# Side-chain swaps in a nanobody against acylphosphatase

The target is an acylphosphatase from the PVC group.

Target sequence: MPLVRRRYFFSGHVQGVGFRATCRHLAGGYQVLGHVRNLSDGRVELLAEGSSAEIDRLIEAIKSEMGHYIRETTVHDEPCGEPALTSFAIRL

Starting nanobody, numbered sequentially along the chain: QVQLQESGGGLVQAGGSLRLSCAASGRSISEFIMGWYRQAPGKERELVATILRDGSTNYADSVRGRFTIARDNAKNTVYLQMNSLNPEDTAVYYCNAFKFDFLSGRDEDYWGQGTQVTVSS

Backbone model:
């Protein structure tokens, strides 16, 4: 399966509720690389690289666990590989 | 505080089955994302299965279709049913409970001591 890179933005009451920690914990269960970070506008950014099926499973797990905090999710496709990713981490 | 105690490991022939148990004390497992991890000699610990608070499950690709995670809130215990075992499943298996503690702003991340599973050919 080809790798894709997607950038998700979550809005709502997504900061200060353990969203990033939960995303990092769940990401360890999928073959997905990337990061999660708080944005200054109050959103959370999640960058994910992996097969589309693995990314979808991760996003579904996040929404199952934290969906009551999320008002809106947007997503953008990006080219893979630049910069290269080696883990899934919380970024500042 | 949560204490997690795994049991049910042992020696089993390839093709066989085992059921692991993770008994929790101190707090209800319903509060946590529960998971099973394993670590083979010389390898990093890897996720095997998770069960979310809403009951949704996920599995590592290497065990999908062979292993089943289940939760019994009344017994405060999480299980891992392992079928069609092969030698590559040989590892120490660890139970994990994860929750973000809203009041303290910190992760709660509890681990058991592990139970050995050895699969012989």
């Amino acid at each position: 399966m080809p790798l894709v890179r997607r950038r998700y933005f979550f809005s709502g009451h997504v900061q200060g509720v353990g969203f990033r920690a939960t995303c990092r914990h769940l990401a360890g269960g999928y073959q997905v690389l990337g990061h999660v970070r708080n944005l200054s506008d109050g959103r959370v950014e999640l960058l994910a690289e992996g097969s589309s099926a693995e990314i979808d499973r991760l996003i579904e797990a996040i929404k199952s666990e934290m969906g009551h905090y999320i008002r809106e999710t947007t997503v953008h496709d990006e080219p893979c590989g630049e910069p290269a990713l080696t883990s899934f981490a919380i970024r500042l | 505080q949560v204490q997690l105690q795994e049991s049910g490991g042992g020696l089993v022939q390839a093709g066989g089955s085992l059921r692991l148990s993770c008994a929790a004390s101190g707090r209800s497992i319903s509060e946590f994302i529960m998971g099973w991890y394993r670590q083979a000699p010389g390898k990093e610990r890897e996720l095997v299965a998770t069960i979310l608070r809403d009951g949704s499950t996920n599995y590592a690709d290497s065990v999908r279709g062979r292993f089943t995670i289940a939760r019994d809130n009344a017994k405060n215990t999480v299980y891992l049913q392992m079928n069609s075992l092969n030698p590559e499943d040989t590892a120490v298996y660890y139970c994990n409970a994860f929750k973000f503690d809203f009041l303290s702003g910190r992760d709660e991340d509890y681990w058991g001591q592990g139970t050995q599973v050895t699969v012989s050919s």

All structures and binding outcomes here are computed predictions, and none comes from an assay.

## F100N

Owing to F100N, the complex is predicted to weaken. In the parent sequence, F100 of the binder's CDR3 rests on target V17 and G18, in a loop, and on helical A21. With asparagine, the model cannot place the binder reliably. A small polar amide is probably poor cover for this nonpolar patch.

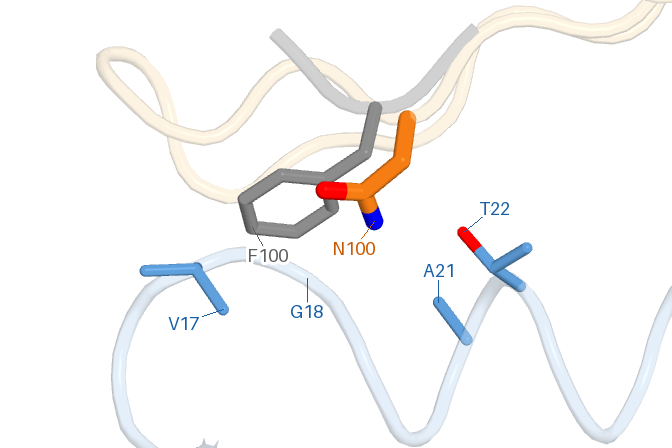
F100N beside target V17, G18, A21 and T22, with the old side chain gray, the new one orange and the target's residues blue. In every panel, a dashed line is a polar contact in that particular model; some don't hold up in repeat predictions, and the text doesn't count them.

## D54H

D54H seems to hurt predicted binding. The binder's D54, in CDR2, makes a hydrogen bond to target S64, while the histidine mutant has no dependable binding geometry. Histidine can form hydrogen bonds too, but its bulkier ring may not meet the serine hydroxyl as the carboxylate does.

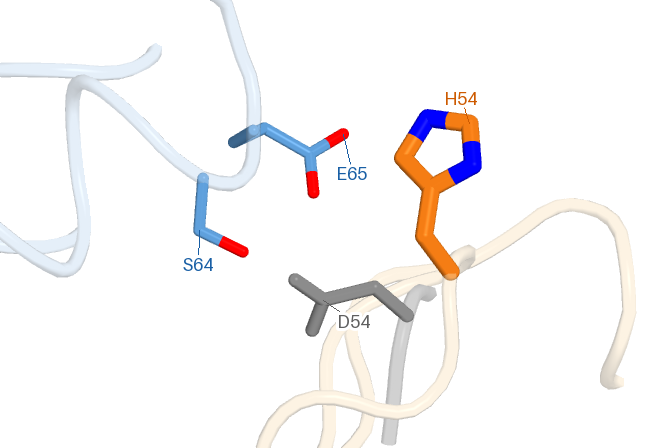
D54H near target S64 and E65.

## F98N

The F98N change seems to hurt a great deal in the prediction. F98, in the binder's CDR3, lies across A21, T22 and H25 of a target helix. With asparagine the docking becomes uncertain, likely because the amide cannot replace that broad nonpolar face.

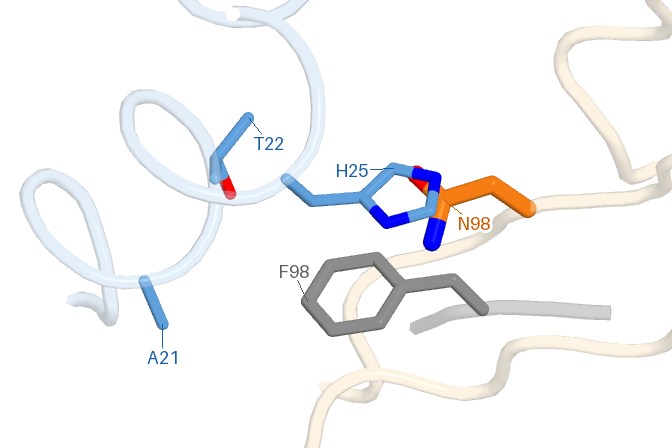
F98N with target A21, T22 and H25.

## L52M

L52M probably leaves the binder holding the target less tightly, going by the model. The binder's L52, in CDR2, sits against helical target residue A61, and the methionine mutant finds no clear placement. Both side chains are hydrophobic, so leucine's compact, branched shape may be what matters.

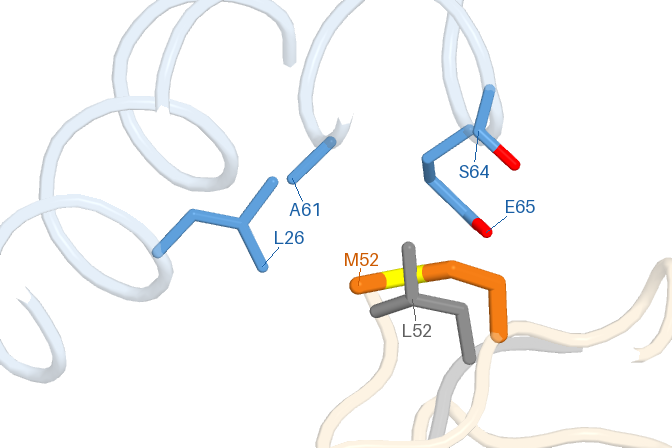
L52M among target L26, A61, S64 and E65.

## N58W

The N58W variant is expected to bind the target worse. N58, in the binder's CDR2, touches target loop residue Y30. Tryptophan could in principle stack with a tyrosine, but no trustworthy complex emerges, and the indole may be too large here.

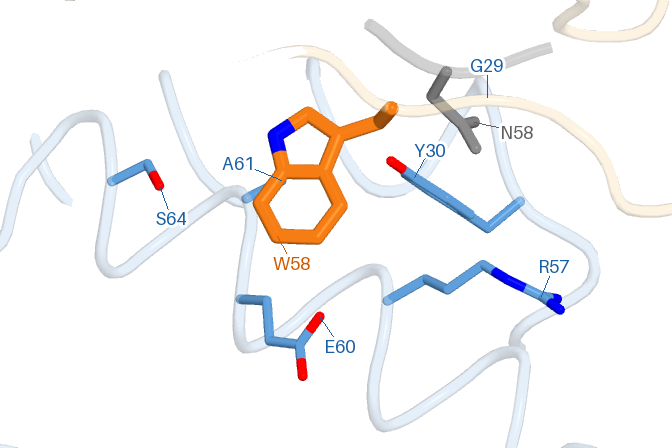
N58W with nearby target residues, including G29, Y30 and R57.

## F98V

Following F98V, this binder is predicted to bind much more weakly. The parent's ring spans target A21, T22 and H25, whereas the valine mutant's position is unresolved. Since both asparagine and valine lose heavily, hydrophobicity alone seems insufficient, and the site probably needs a large, flat side chain.

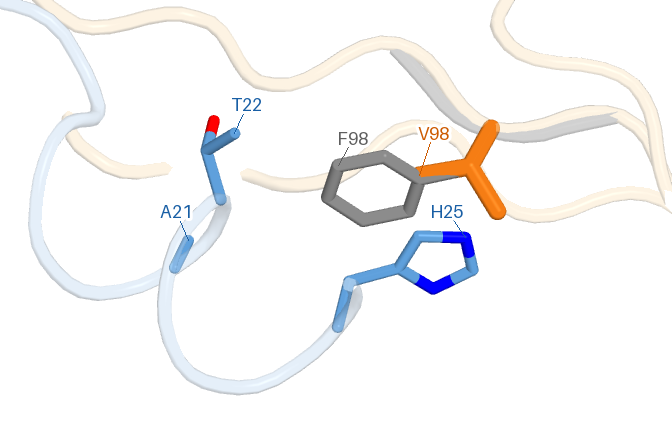
F98V, overlaid on the parent's pose, with target A21, T22 and H25.

## I33V

With I33V, the modelled complex weakens. The binder's I33, in CDR1, contacts target H25, L26 and E65, bridging two helices. Valine is only one carbon smaller, yet the binder no longer docks convincingly. That extra reach may help fill the space between the helices.

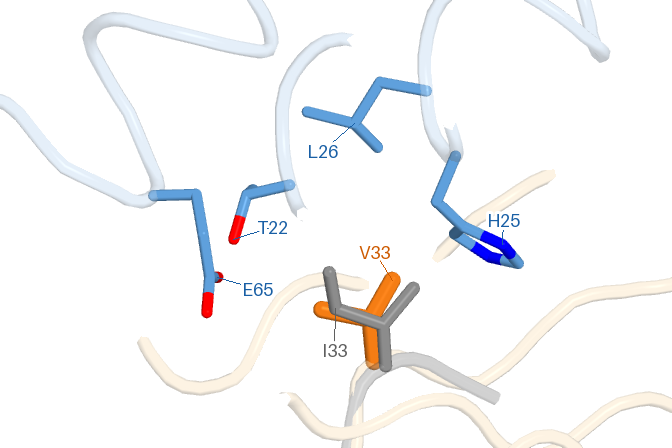
I33V with target T22, H25, L26 and E65.

## N96Y

N96Y seems to hurt predicted binding badly. N96, at the base of the binder's CDR3, only grazes target H25, and tyrosine leaves the arrangement of the complex in doubt. So light a contact hardly explains the loss, though a large ring might crowd the interface or disturb the loop.

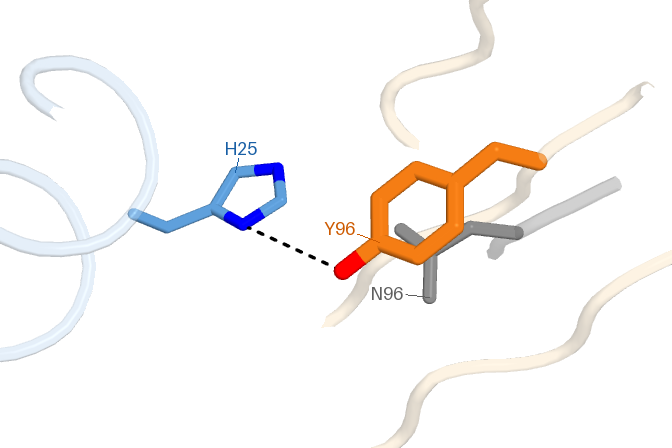
N96Y next to target H25.

## R53L

In the model, the R53L change seems to do serious harm. R53, in the binder's CDR2, lies along target E65 and forms a salt bridge with it. The leucine mutant cannot be positioned with any certainty, which suggests that nonpolar bulk is no substitute for the charge pair.

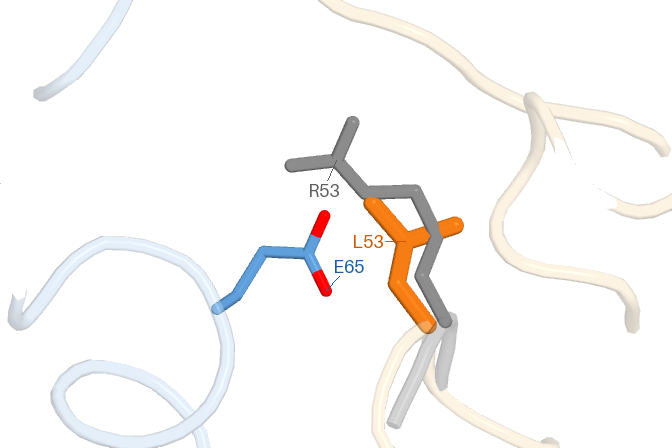
R53L, overlaid on the parent's pose, beside target E65.

## D107T

D107T probably leaves predicted binding about as tight as before. The binder's D107, in CDR3, forms a salt bridge with target R24. Threonine gives that up and just brushes target A21, while binder F100 loses its own contact with A21. This salt bridge looks dispensable, but with no clear gain the parent sequence stays.

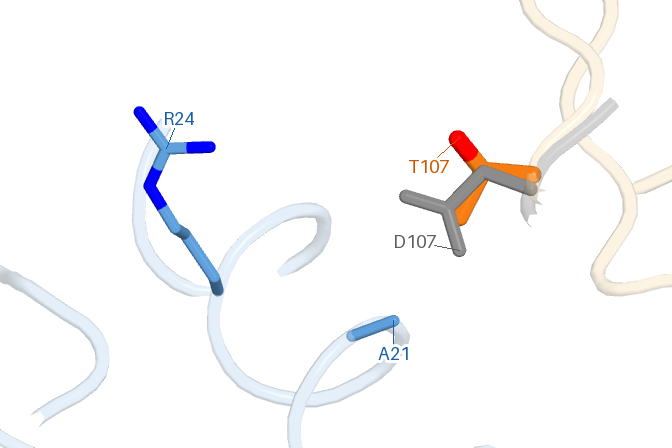
D107T with target A21 and R24.

## D107L

The D107L variant binds the target worse, according to the prediction. The salt bridge to target R24 is again removed, and this time no reliable placement results. Because threonine is tolerated, lost charge is unlikely to be the whole reason. A larger, purely nonpolar group may sit poorly near the arginine.

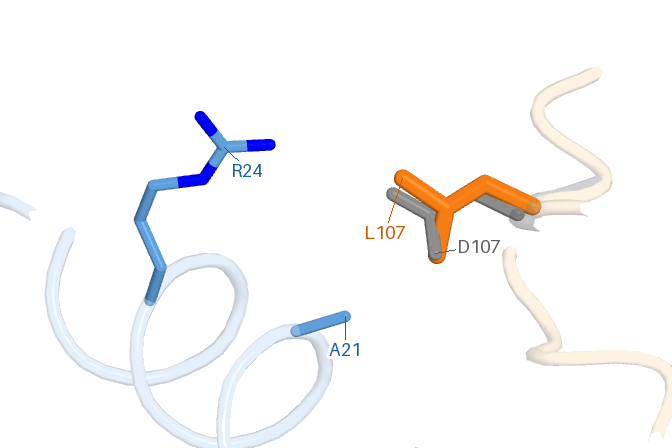
D107L with target A21 and R24.

## F100W

Following F100W, this binder is predicted to bind more strongly. Tryptophan meets the same target residues as phenylalanine, V17, G18 and A21, although binder F102 loses its contact with V17. The wider ring plausibly covers the patch more fully, which also fits the loss with asparagine. F100W joins the parent sequence.

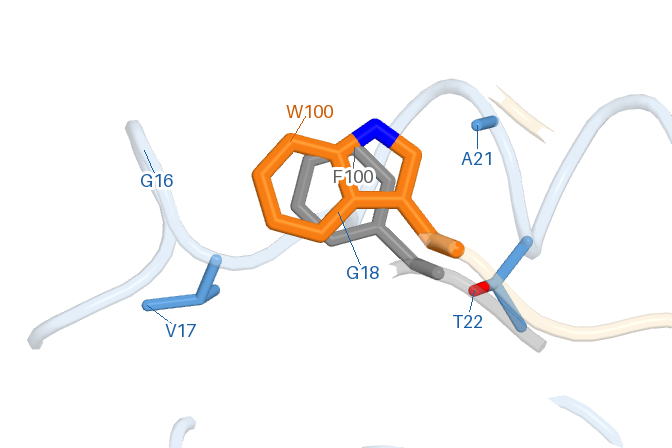
F100W against target G16, V17, G18, A21 and T22.

## F98W

Owing to F98W, the computed complex strengthens over the F100W parent. The indole keeps the contacts with target A21, T22 and H25, and binder F102 returns to target V17. Alongside the asparagine and valine results, this suggests that the helix face rewards aromatic surface. The parent sequence now carries F98W/F100W.

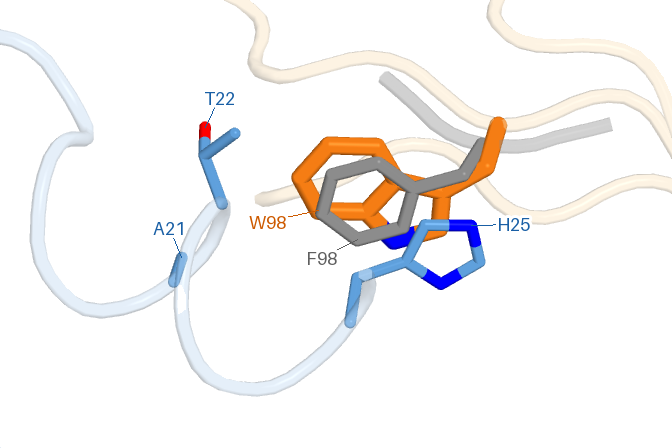
F98W against target A21, T22 and H25.

## L52Y

L52Y seems to hurt predicted binding severely. In the current parent, binder L52 touches both A61 and E65 of the target. With tyrosine the model settles on no convincing fit, perhaps because a long, rigid ring cannot occupy the space that suits leucine.

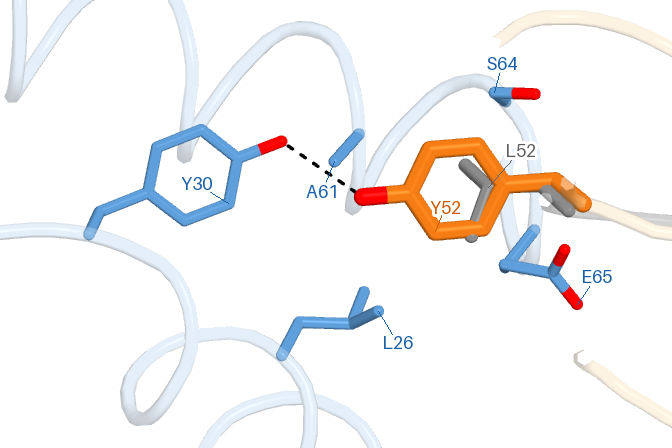
L52Y among target L26, Y30, A61, S64 and E65.

## R53A

The R53A change seems to cost a great deal of predicted affinity. In this parent, binder R53 holds target E65 through both a salt bridge and a backbone hydrogen bond. Alanine retains only a faint contact with E65, again pointing to the value of a long, positive side chain.

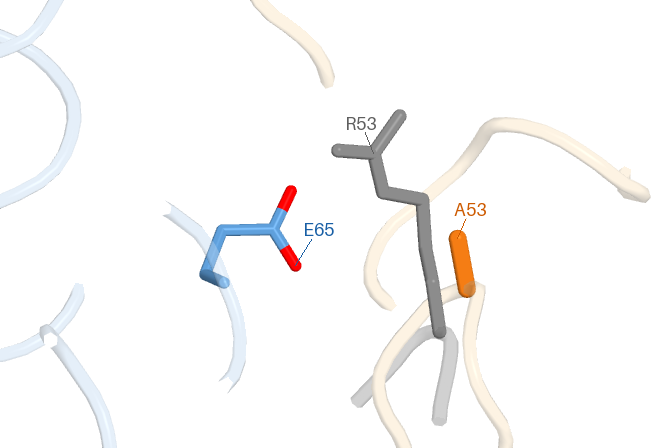
R53A beside target E65.

## R53L on the F98W/F100W parent

Here R53L probably leaves the binder holding the target far less tightly in the model. In place of the salt bridge and backbone hydrogen bond to target E65, there is no well-defined complex. The two tryptophans apparently cannot make up for losing the arginine.

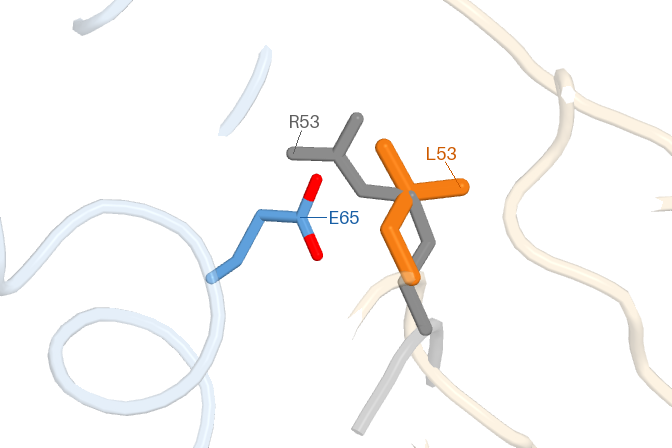
R53L beside target E65.

## L52N

The L52N variant is expected to bind the target much worse. Asparagine still touches target E65 but loses leucine's contact with A61. It is close to leucine in size, so polarity is a likely culprit. Together with methionine and tyrosine, it suggests that both shape and nonpolar character count here.

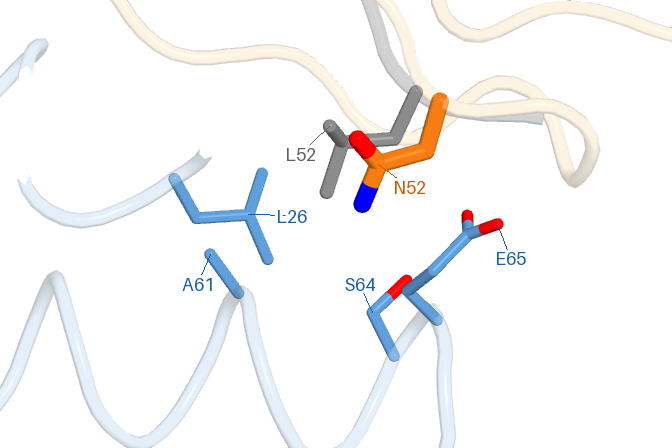
L52N among target L26, A61, S64 and E65.

## K99I

Following K99I, this binder is predicted to bind more strongly. Position 99 lies between the two tryptophans in the binder's CDR3, and neither lysine nor isoleucine makes a lasting contact with the target, so contacts do not explain the gain. The branched side chain might steady the loop. The swap is kept.

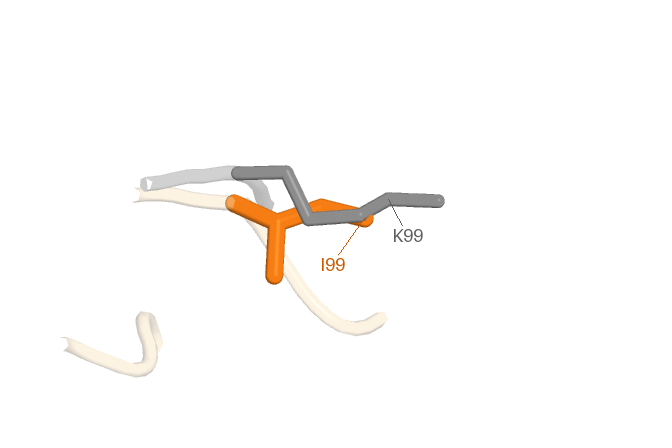
K99I, with no target residue close enough to be drawn.

## The resulting design

The best design is F98W/K99I/F100W. It is predicted to bind far better than the starting nanobody, and its interface is modelled with confidence.

Final sequence: QVQLQESGGGLVQAGGSLRLSCAASGRSISEFIMGWYRQAPGKERELVATILRDGSTNYADSVRGRFTIARDNAKNTVYLQMNSLNPEDTAVYYCNAWIWDFLSGRDEDYWGQGTQVTVSS

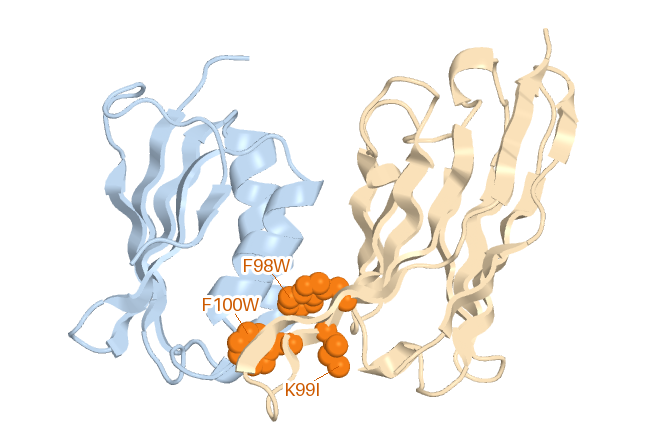
The whole final complex, with the target pale blue, the binder pale orange and the side chains that differ from the start as orange spheres.

## What this target wants from a binder

The predictions favor large aromatics at binder positions 98 and 100. Tryptophan does best among the residues tried at each, covering target A21, T22 and H25 from position 98, and V17, G18 and A21 from position 100. Avoid asparagine at either, and valine at 98. Between them, isoleucine is preferred to lysine, apparently for an indirect reason.

Along the target's A61 to E65 stretch, the predictions favor the original CDR2. That means a branched, nonpolar L52 against A61 and E65, a positive R53 paired with E65, and D54 hydrogen bonded to S64. Every replacement tried at these positions lowers predicted binding, and uncharged residues at 53 do so sharply.

Elsewhere in the binder, the model prefers isoleucine to valine at 33, against target H25 and E65. It also prefers asparagine to a bulky aromatic at 96 and at 58, which in the final design touches target Y30 and makes a hydrogen bond to the G29 backbone. Binder position 107, near target R24, accepts aspartate or threonine but not leucine, so a small polar side chain seems to be enough there.